Mutating a nanobody against a DUF6538 domain-containing protein

The target is a DUF6538 domain-containing protein from Sphingomonadaceae, and the chain used here may be only one domain of it. The binder is a nanobody, a single antibody domain of 114 residues that reaches its target mainly through three loops, CDR1, CDR2 and CDR3. Both chains are numbered sequentially from their first residue, so the nanobody numbers do not follow an antibody scheme.

Target sequence: MLKMRLMTHVRRSSDGGFEVRIVVPPDLQSTVGKANLTKRLGRLSMLEANRRAAPVICHFQRVLEQARAGCDDVGPPAQTALPMSRGQT

Starting nanobody: QVQLVESGGGLVQAEGSLRLSCLVSGDIGDVPLKGWYRQAPGKQREFVARIFNRDNTAYADSVRGRFTISKDNSKKTLYLQMGSLQPEDTAVYYCRLLDFDDYWGQGTQVTVSS

This is the structural model for those sequences.
Amino acid sequence: MLKMRLMTHVRRSSDGGFEVRIVVPPDLQSTVGKANLTKRLGRLSMLEANRRAAPVICHFQRVLEQARAGCDDVGPPAQTALPMSRGQT
Amino acid sequence: QVQLVESGGGLVQAEGSLRLSCLVSGDIGDVPLKGWYRQAPGKQREFVARIFNRDNTAYADSVRGRFTISKDNSKKTLYLQMGSLQPEDTAVYYCRLLDFDDYWGQGTQVTVSS
């Protein structure tokens, strides 16, 4: 029987639910002001946890992208003021 | 269901000042990224300023030294103090909160006349 796997960054929390947790890279922690980006998803099936985690992971990754740009930011992003990919605006 | 409402825009003469406010319906203290963006007529939306936790800030080169981003967590408000305004600063200004969701305000018009 195939077993369902949690997506990267999704983990079981101690209360029996699930959470998204992304470790902030050490070089970005002073900029972001946090060691981790975390969102509790609650008590869900593994399938539903993975489904709800996907957009959360995307948004947290954008925080980190902006923190990197801020570390080296000398002006607006190359093409737009924001990433203009789907789900960002 | 977080809502962001910008205010403080308007018409101002060159070299003037404005303070934009963004009132948030929820807590802002844990939001890792808060920012201001703007869109001039016929142009793409561009980054203006952002503030991370512990007040780490960044600015677009075009506004550095003239604009200051700040926040007041108790008032659930993000601010943009704009000084030495020039006609090229004319745009709709948007506030943004980015955490596990990406929230945008409706925008407020700033018009700088020469």
């Amino acid at each position: 029987m195939l077993k369902m796997r949690l997506m990267t960054h999704v983990r079981r929390s101690s209360d029996g639910g699930f959470e998204v947790r992304i470790v902030v890279p050490p070089d970005l922690q002073s900029t972001v002001g946090k060691a981790n980006l975390t969102k509790r998803l609650g008590r869900l099936s593994m399938l539903e946890a993975n489904r709800r985690a996907a957009p959360v992971i995307c948004h947290f990754q954008r925080v980190l992208e902006q923190a990197r740009a801020g570390c080296d930011d000398v002006g607006p992003p190359a093409q737009t003021a924001l990433p203009m990919s789907r789900g960002q605006t | 269901q977080v809502q962001l409402v910008e205010s403080g825009g308007g018409l101002v003469q060159a070299e003037g000042s404005l303070r934009l406010s963004c009132l948030v319906s929820g807590d802002i203290g844990d939001v890792p990224l808060k920012g201001w963006y703007r869109q001039a007529p016929g142009k793409q939306r561009e980054f203006v300023a952002r503030i991370f936790n512990r007040d780490n800030t960044a600015y677009a080169d075009s506004v550095r030294g003239r604009f200051t981003i700040s926040k007041d967590n108790s008032k659930k408000t993000l601010y943009l103090q704009m000084g030495s305004l020039q006609p090229e600063d004319t745009a709709v200004y948007y506030c943004r909160l980015l955490d596990f969701d990406d929230y945008w305000g409706q925008g407020t018009q700033v018009t700088v006349s020469s």

All structures and outcomes here are computed: a structure prediction model's confidence in the interface stands in for binding, and nothing was measured in a lab.

In the starting model, the nanobody sits over a strand, a loop and two helices of the target. From CDR1, the backbone of Asp30 hydrogen-bonds to target Lys34, Pro32 rests on target Leu37 and Val63, and Leu33 lies on target Gln66. From CDR2, Arg50 hydrogen-bonds to target Gln66, Phe52 covers target Thr31, Val32, Gln66 and Ala67, Arg54 sits on target Gly33, and Asn56 touches target Thr31. From CDR3, Leu98 nestles among target His59, Arg62 and Val63, while Phe100 lies against target Lys39, Val56 and Phe60. One awkward spot is binder Arg96, which sits near target Arg62, a residue of like charge.

Each mutant below is built on the incumbent, the best design so far.

Mutant 1. The first mutant carries two mutations, Arg54Lys in CDR2 and Phe100Tyr in CDR3. It is a better predicted binder than the start and becomes the incumbent. Lys54 stays on target Gly33, as Arg54 did, and Tyr100 keeps the contacts of Phe100 with target Lys39, Val56 and Phe60, along with its backbone hydrogen bond to His59. The binder shifts a little, and Ala58 now meets target Cys71. These contacts do not explain the gain, and the two mutations cannot be separated.

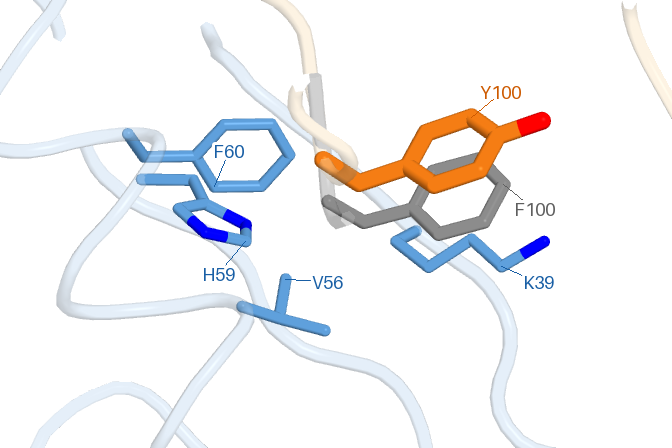
Close-up of Phe100Tyr, with the old side chain in gray, the new one in orange and target residues Lys39, Val56, His59 and Phe60 in blue. These views use one predicted model apiece and draw its polar contacts as dashes; a bond that most other predictions lack is treated as absent in the text.

Mutant 2. Next come Pro32Phe in CDR1 and Ala58Asn in CDR2. Predicted affinity is far lower, and the incumbent stays. Pro32 had been resting on target Leu37 and Val63, and Ala58 on target Cys71. With both changed, the model no longer settles on a trustworthy placement, so there are no new contacts to interpret. Either mutation could be responsible.

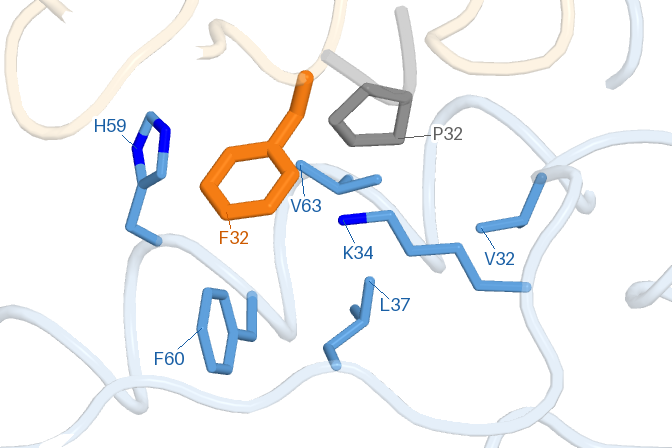
Close-up of Pro32Phe near target Leu37, His59, Phe60 and Val63.

Mutant 3. This mutant has Pro32Phe alone. It is much less likely to bind, by the model, and the incumbent stays. The single mutation is therefore enough for a large loss, whatever Ala58Asn does. The model again finds no reliable placement. One plausible reason is size: phenylalanine is much bulkier than the proline that fits against target Leu37 and Val63.

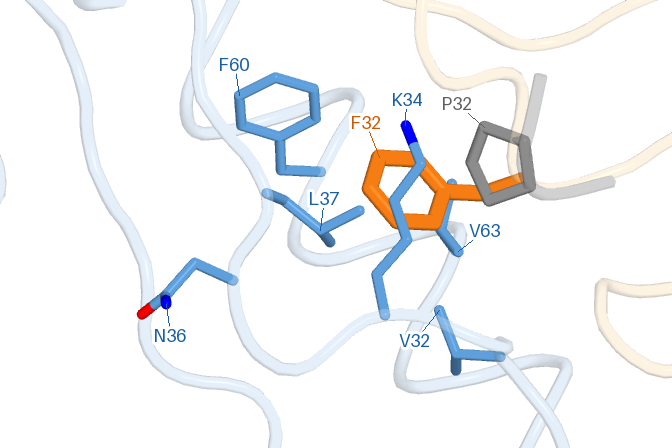
Close-up of Pro32Phe laid onto the earlier design's pose, near target Leu37, Phe60 and Val63.

Mutant 4. Here the mutation is Lys54Ser in CDR2. The mutant is a better predicted binder and becomes the incumbent. Lys54 only rested on target Gly33. Ser54 instead hydrogen-bonds through its side chain to the backbone of target Ser30 and Thr31, and its own backbone pairs with that of Val32. Phe52 also gains contact with Val32, though Asn53 gives up a hydrogen bond there. A short polar side chain probably suits this exposed stretch of target backbone.

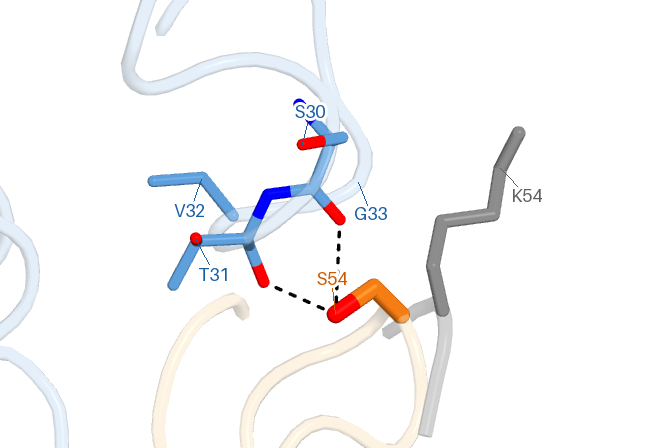
Close-up of Lys54Ser near target Ser30, Thr31, Val32 and Gly33.

Mutant 5. Two mutations arrive together, Ser54Lys in CDR2 and Tyr100Leu in CDR3. The pair is predicted to be very harmful, so the incumbent stays. Ser54 had its hydrogen bonds to target Ser30 and Thr31, and Tyr100 its contacts with Lys39, Val56 and Phe60; the model now places neither region dependably. Lys54 was present in an earlier incumbent, which draws suspicion to Leu100, but this mutant alone cannot settle it.

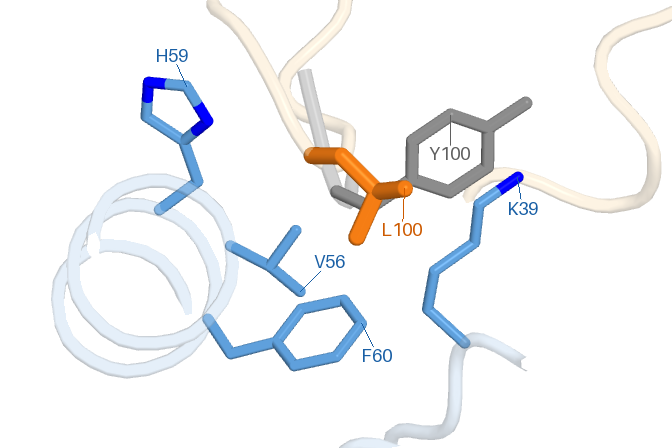
Close-up of Tyr100Leu laid onto the earlier design's pose, near target Lys39, Val56, His59 and Phe60.

Mutant 6. The mutation is Ser54Gln in CDR2. This is a poorer predicted binder, and the incumbent stays. Gln54 still hydrogen-bonds to the backbone of target Ser30 and leans on that residue, but the bonds to Thr31 and Val32 are gone, and neighbouring Phe52 loses its contact with Val32. Glutamine is polar like serine, so its greater length may be what costs it the closer fit.

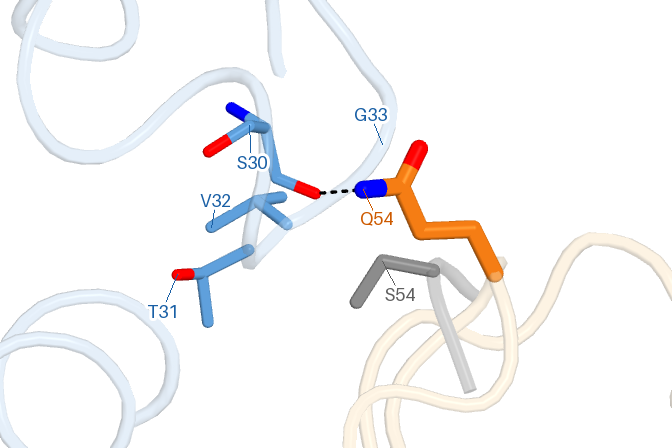
Close-up of Ser54Gln near target Ser30, Thr31, Val32 and Gly33.

Mutant 7. Phe52Trp, in CDR2, exchanges one aromatic residue for a larger one. It is predicted to be harmless, with affinity about level, and the incumbent stays. Trp52 keeps every target contact of Phe52, on Thr31, Val32, Gln66 and Ala67, and adds Val63. Elsewhere, contacts are both won and lost, including the backbone hydrogen bond from Tyr100 to His59. A broad aromatic surface seems to be what matters here, more than its exact size.

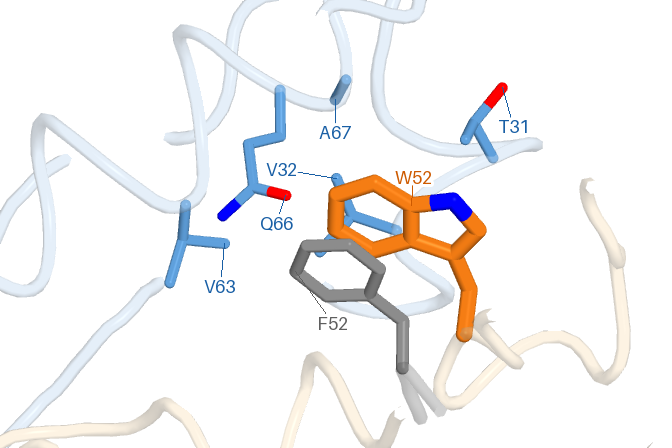
Close-up of Phe52Trp near target Thr31, Val32, Val63, Gln66 and Ala67.

Mutant 8. Two CDR3 mutations are combined, Arg96Phe and Leu98Ser. Predicted affinity is much lower, and the incumbent stays. Replacing Arg96 removes the like charge near target Arg62, but Phe96 finds no lasting contact of its own. Leu98 had filled the space among target His59, Arg62 and Val63, whereas Ser98 only grazes Val63. A small polar side chain probably covers this patch poorly, though the two mutations are not separated.

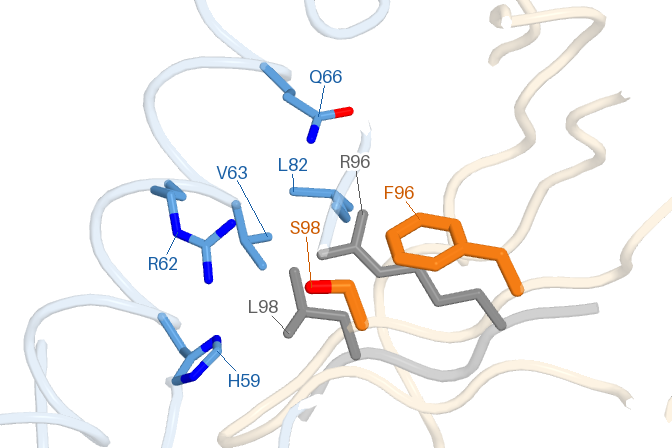
Close-up of Arg96Phe and Leu98Ser near target His59, Arg62, Val63 and Gln66.

Mutant 9. Arg50Glu in CDR2 is paired with Tyr100Phe in CDR3. The mutant is far less likely to bind, by the model, and the incumbent stays. Arg50 had hydrogen-bonded to the backbone of target Gln66 and rested on that residue; now no placement is dependable. Phe100 was part of the starting design, so the reversal of charge at position 50 is the likelier culprit, but that remains an inference.

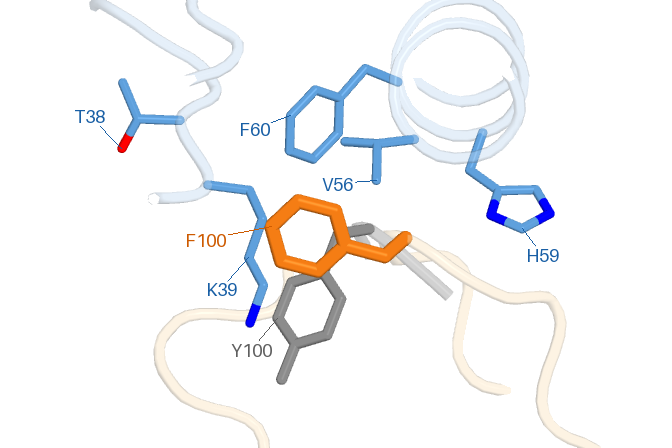
Close-up of Tyr100Phe laid onto the earlier design's pose, near target Lys39, Val56, His59 and Phe60.

Mutant 10. Asn56His and Ala58Tyr, both in CDR2, come next. Together they leave predicted affinity about where it was, and the incumbent stays. His56 keeps the contact with target Thr31, while Tyr58 reaches Gly70 and Asp73, where Ala58 had barely met Gly70. The binder shifts, and Arg50 and Ser54 each lose a hydrogen bond. Extra contact at the rim may be offset by those losses.

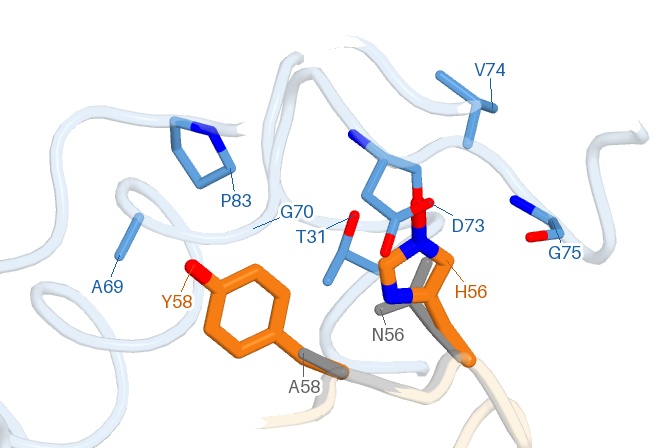
Close-up of Asn56His and Ala58Tyr, with the old binder laid onto the new pose, near target Thr31, Gly70 and Asp73.

Mutant 11. Tyr100Leu in CDR3 now stands alone. It is predicted to be very harmful, and the incumbent stays. Tyr100 had rested on target Lys39, Val56 and Phe60, and with leucine the model loses its confident placement. This mutation is thus enough to account for a large loss like the one seen when it came with Ser54Lys. Leucine is greasy but not aromatic, which suggests that the flat ring matters here.

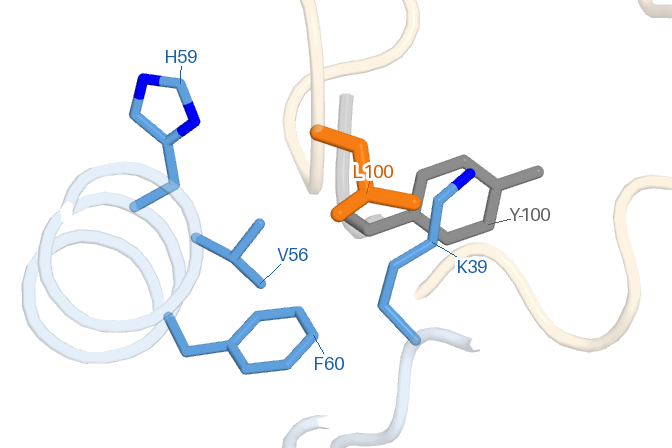
Close-up of Tyr100Leu near target Lys39, Val56, His59 and Phe60.

Mutant 12. This mutant joins Arg50Gln in CDR2 to Asp99Lys in CDR3. It is a much poorer predicted binder, and the incumbent stays. Gln50 still hydrogen-bonds to target Gln66 but no longer rests against it. Residue 99 makes only slight contact with target His59 and Phe60 before and after. The shorter, uncharged Gln50 may hold Gln66 less well, but the reversed charge at position 99 could also contribute.

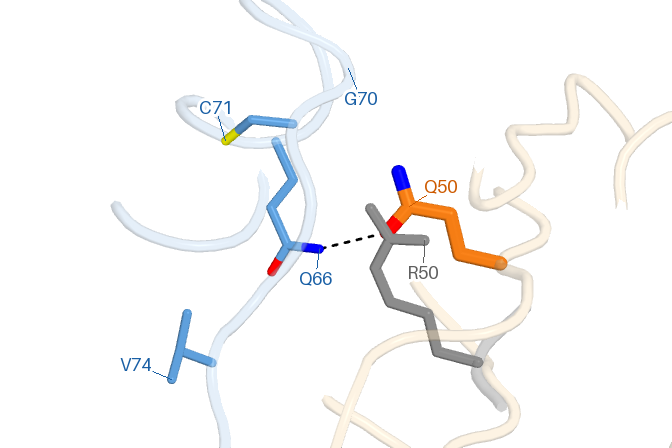
Close-up of Arg50Gln near target Gln66, Gly70, Cys71 and Val74.

Mutant 13. Asn56Val in CDR2 is combined with Asp101Ala in CDR3. Predicted affinity is higher, and this mutant becomes the incumbent. Val56 stays on target Thr31, and Ala101, like Asp101, only brushes His59. The binder shifts: Asn53 meets Lys34 and Ser54 meets Thr31, while Arg50, Ser54 and Tyr100 each lose a hydrogen bond. The contacts give no clear reason for the gain, nor do they say which mutation brings it.

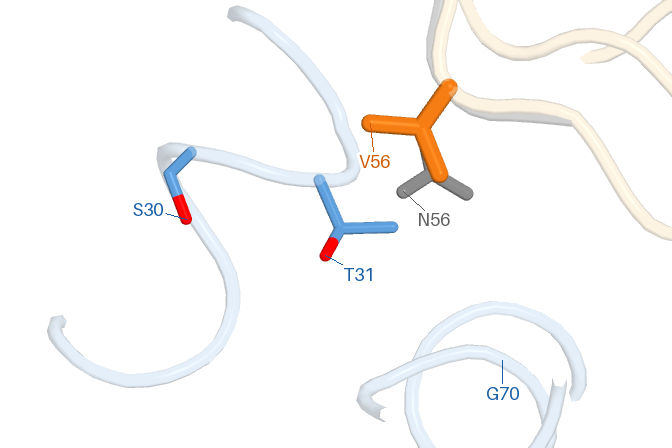
Close-up of Asn56Val, with the old binder laid onto the new pose, near target Ser30, Thr31 and Gly70.

Mutant 14. The mutation is Asp30Thr in CDR1. It is predicted to be harmless, neither raising nor lowering affinity noticeably, and the incumbent stays. Thr30 makes the same hydrogen bond to target Lys34 that Asp30 made. That bond comes from the binder's backbone, which probably explains why the side chain can change so freely.

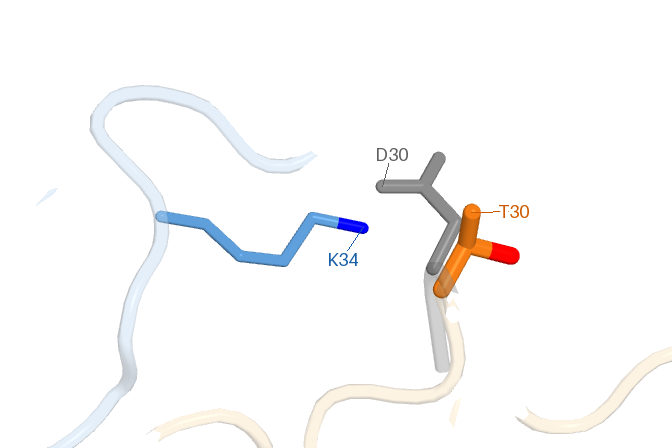
Close-up of Asp30Thr near target Lys34.

Mutant 15. Leu98Phe changes a central CDR3 residue. The result is a poorer predicted binder, and the incumbent stays. Leu98 touches target His59, Arg62 and Val63, but Phe98 only skims Val63, and the binder shifts. Both side chains are greasy, so the larger ring is probably a poor fit for the space that leucine fills.

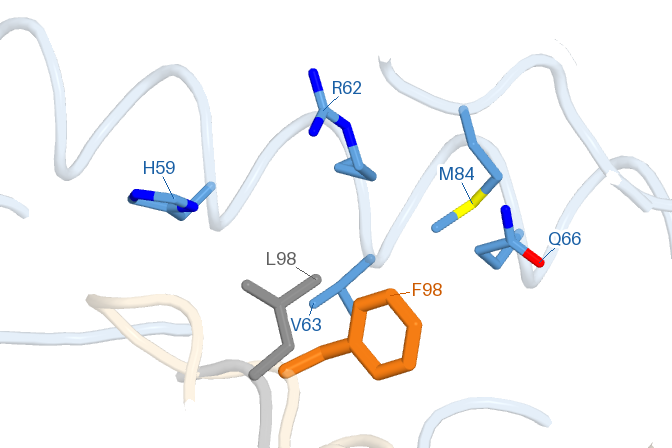
Close-up of Leu98Phe near target His59, Arg62, Val63 and Gln66.

Mutant 16. Asp30Ile in CDR1 is tried with Phe52Thr in CDR2. Predicted affinity is lower, and the incumbent stays. Ile30 keeps the backbone hydrogen bond to target Lys34. Thr52 gains a hydrogen bond to the backbone of Thr31 but no longer reaches Gln66 or Ala67, and Arg50 also loses its hold on Gln66. The smaller side chain at position 52 may leave too much uncovered, although Ile30 is not ruled out.

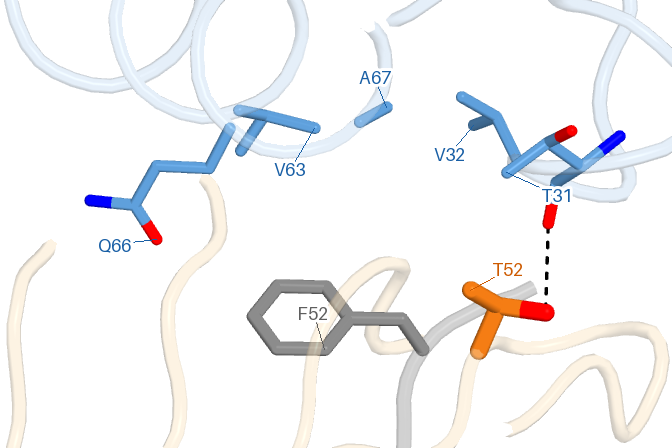
Close-up of Phe52Thr near target Thr31, Val32, Val63, Gln66 and Ala67.

The best design overall is therefore mutant 13, which differs from the start by Arg54Ser, Asn56Val, Phe100Tyr and Asp101Ala. By the model, it is a far better binder than the starting nanobody. In its final pose, Asp102 also forms a salt bridge with target Arg62.

Final nanobody: QVQLVESGGGLVQAEGSLRLSCLVSGDIGDVPLKGWYRQAPGKQREFVARIFNSDVTAYADSVRGRFTISKDNSKKTLYLQMGSLQPEDTAVYYCRLLDYADYWGQGTQVTVSS

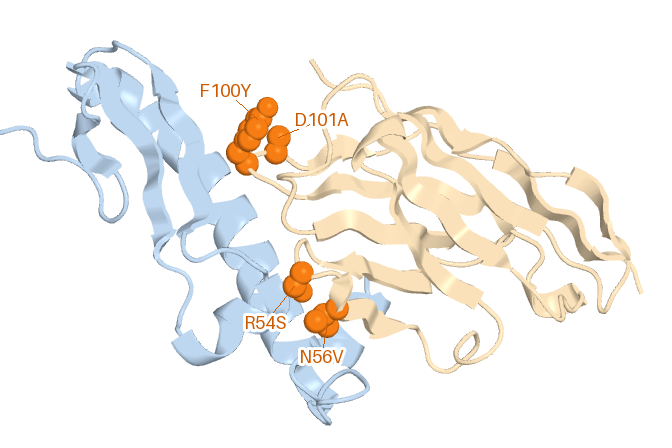
The whole final complex, with the target in pale blue, the binder in pale orange and the side chains that differ from the start as orange spheres.

What this target wants from a binder

The predictions favor a greasy, well-fitted core with a few polar contacts at its edge. Position 100 calls for an aromatic ring against target Lys39, Val56 and Phe60: tyrosine and phenylalanine both appear in confident designs, while leucine alone is very costly. Position 52 also favors a broad aromatic, phenylalanine or tryptophan, over target Thr31, Val32, Gln66 and Ala67; threonine looks too small, though it was tried only alongside Asp30Ile. Position 98 favors leucine, since phenylalanine does worse by itself and serine fares badly in company with Arg96Phe. Position 32 favors the compact proline, and phenylalanine there is best avoided.

Among the polar positions, serine at 54 is favored over both lysine and glutamine, probably because it is short enough to bond closely with the target's backbone. Arginine at 50 looks worth keeping beside target Gln66, as both replacements came with large losses, though never alone. Position 56 is more forgiving: asparagine, histidine and valine all keep touching target Thr31, and valine belongs to the best design, with its own share of the credit unresolved. Position 30 has freedom too, since its bond to target Lys34 comes from the backbone and threonine serves as well as aspartate.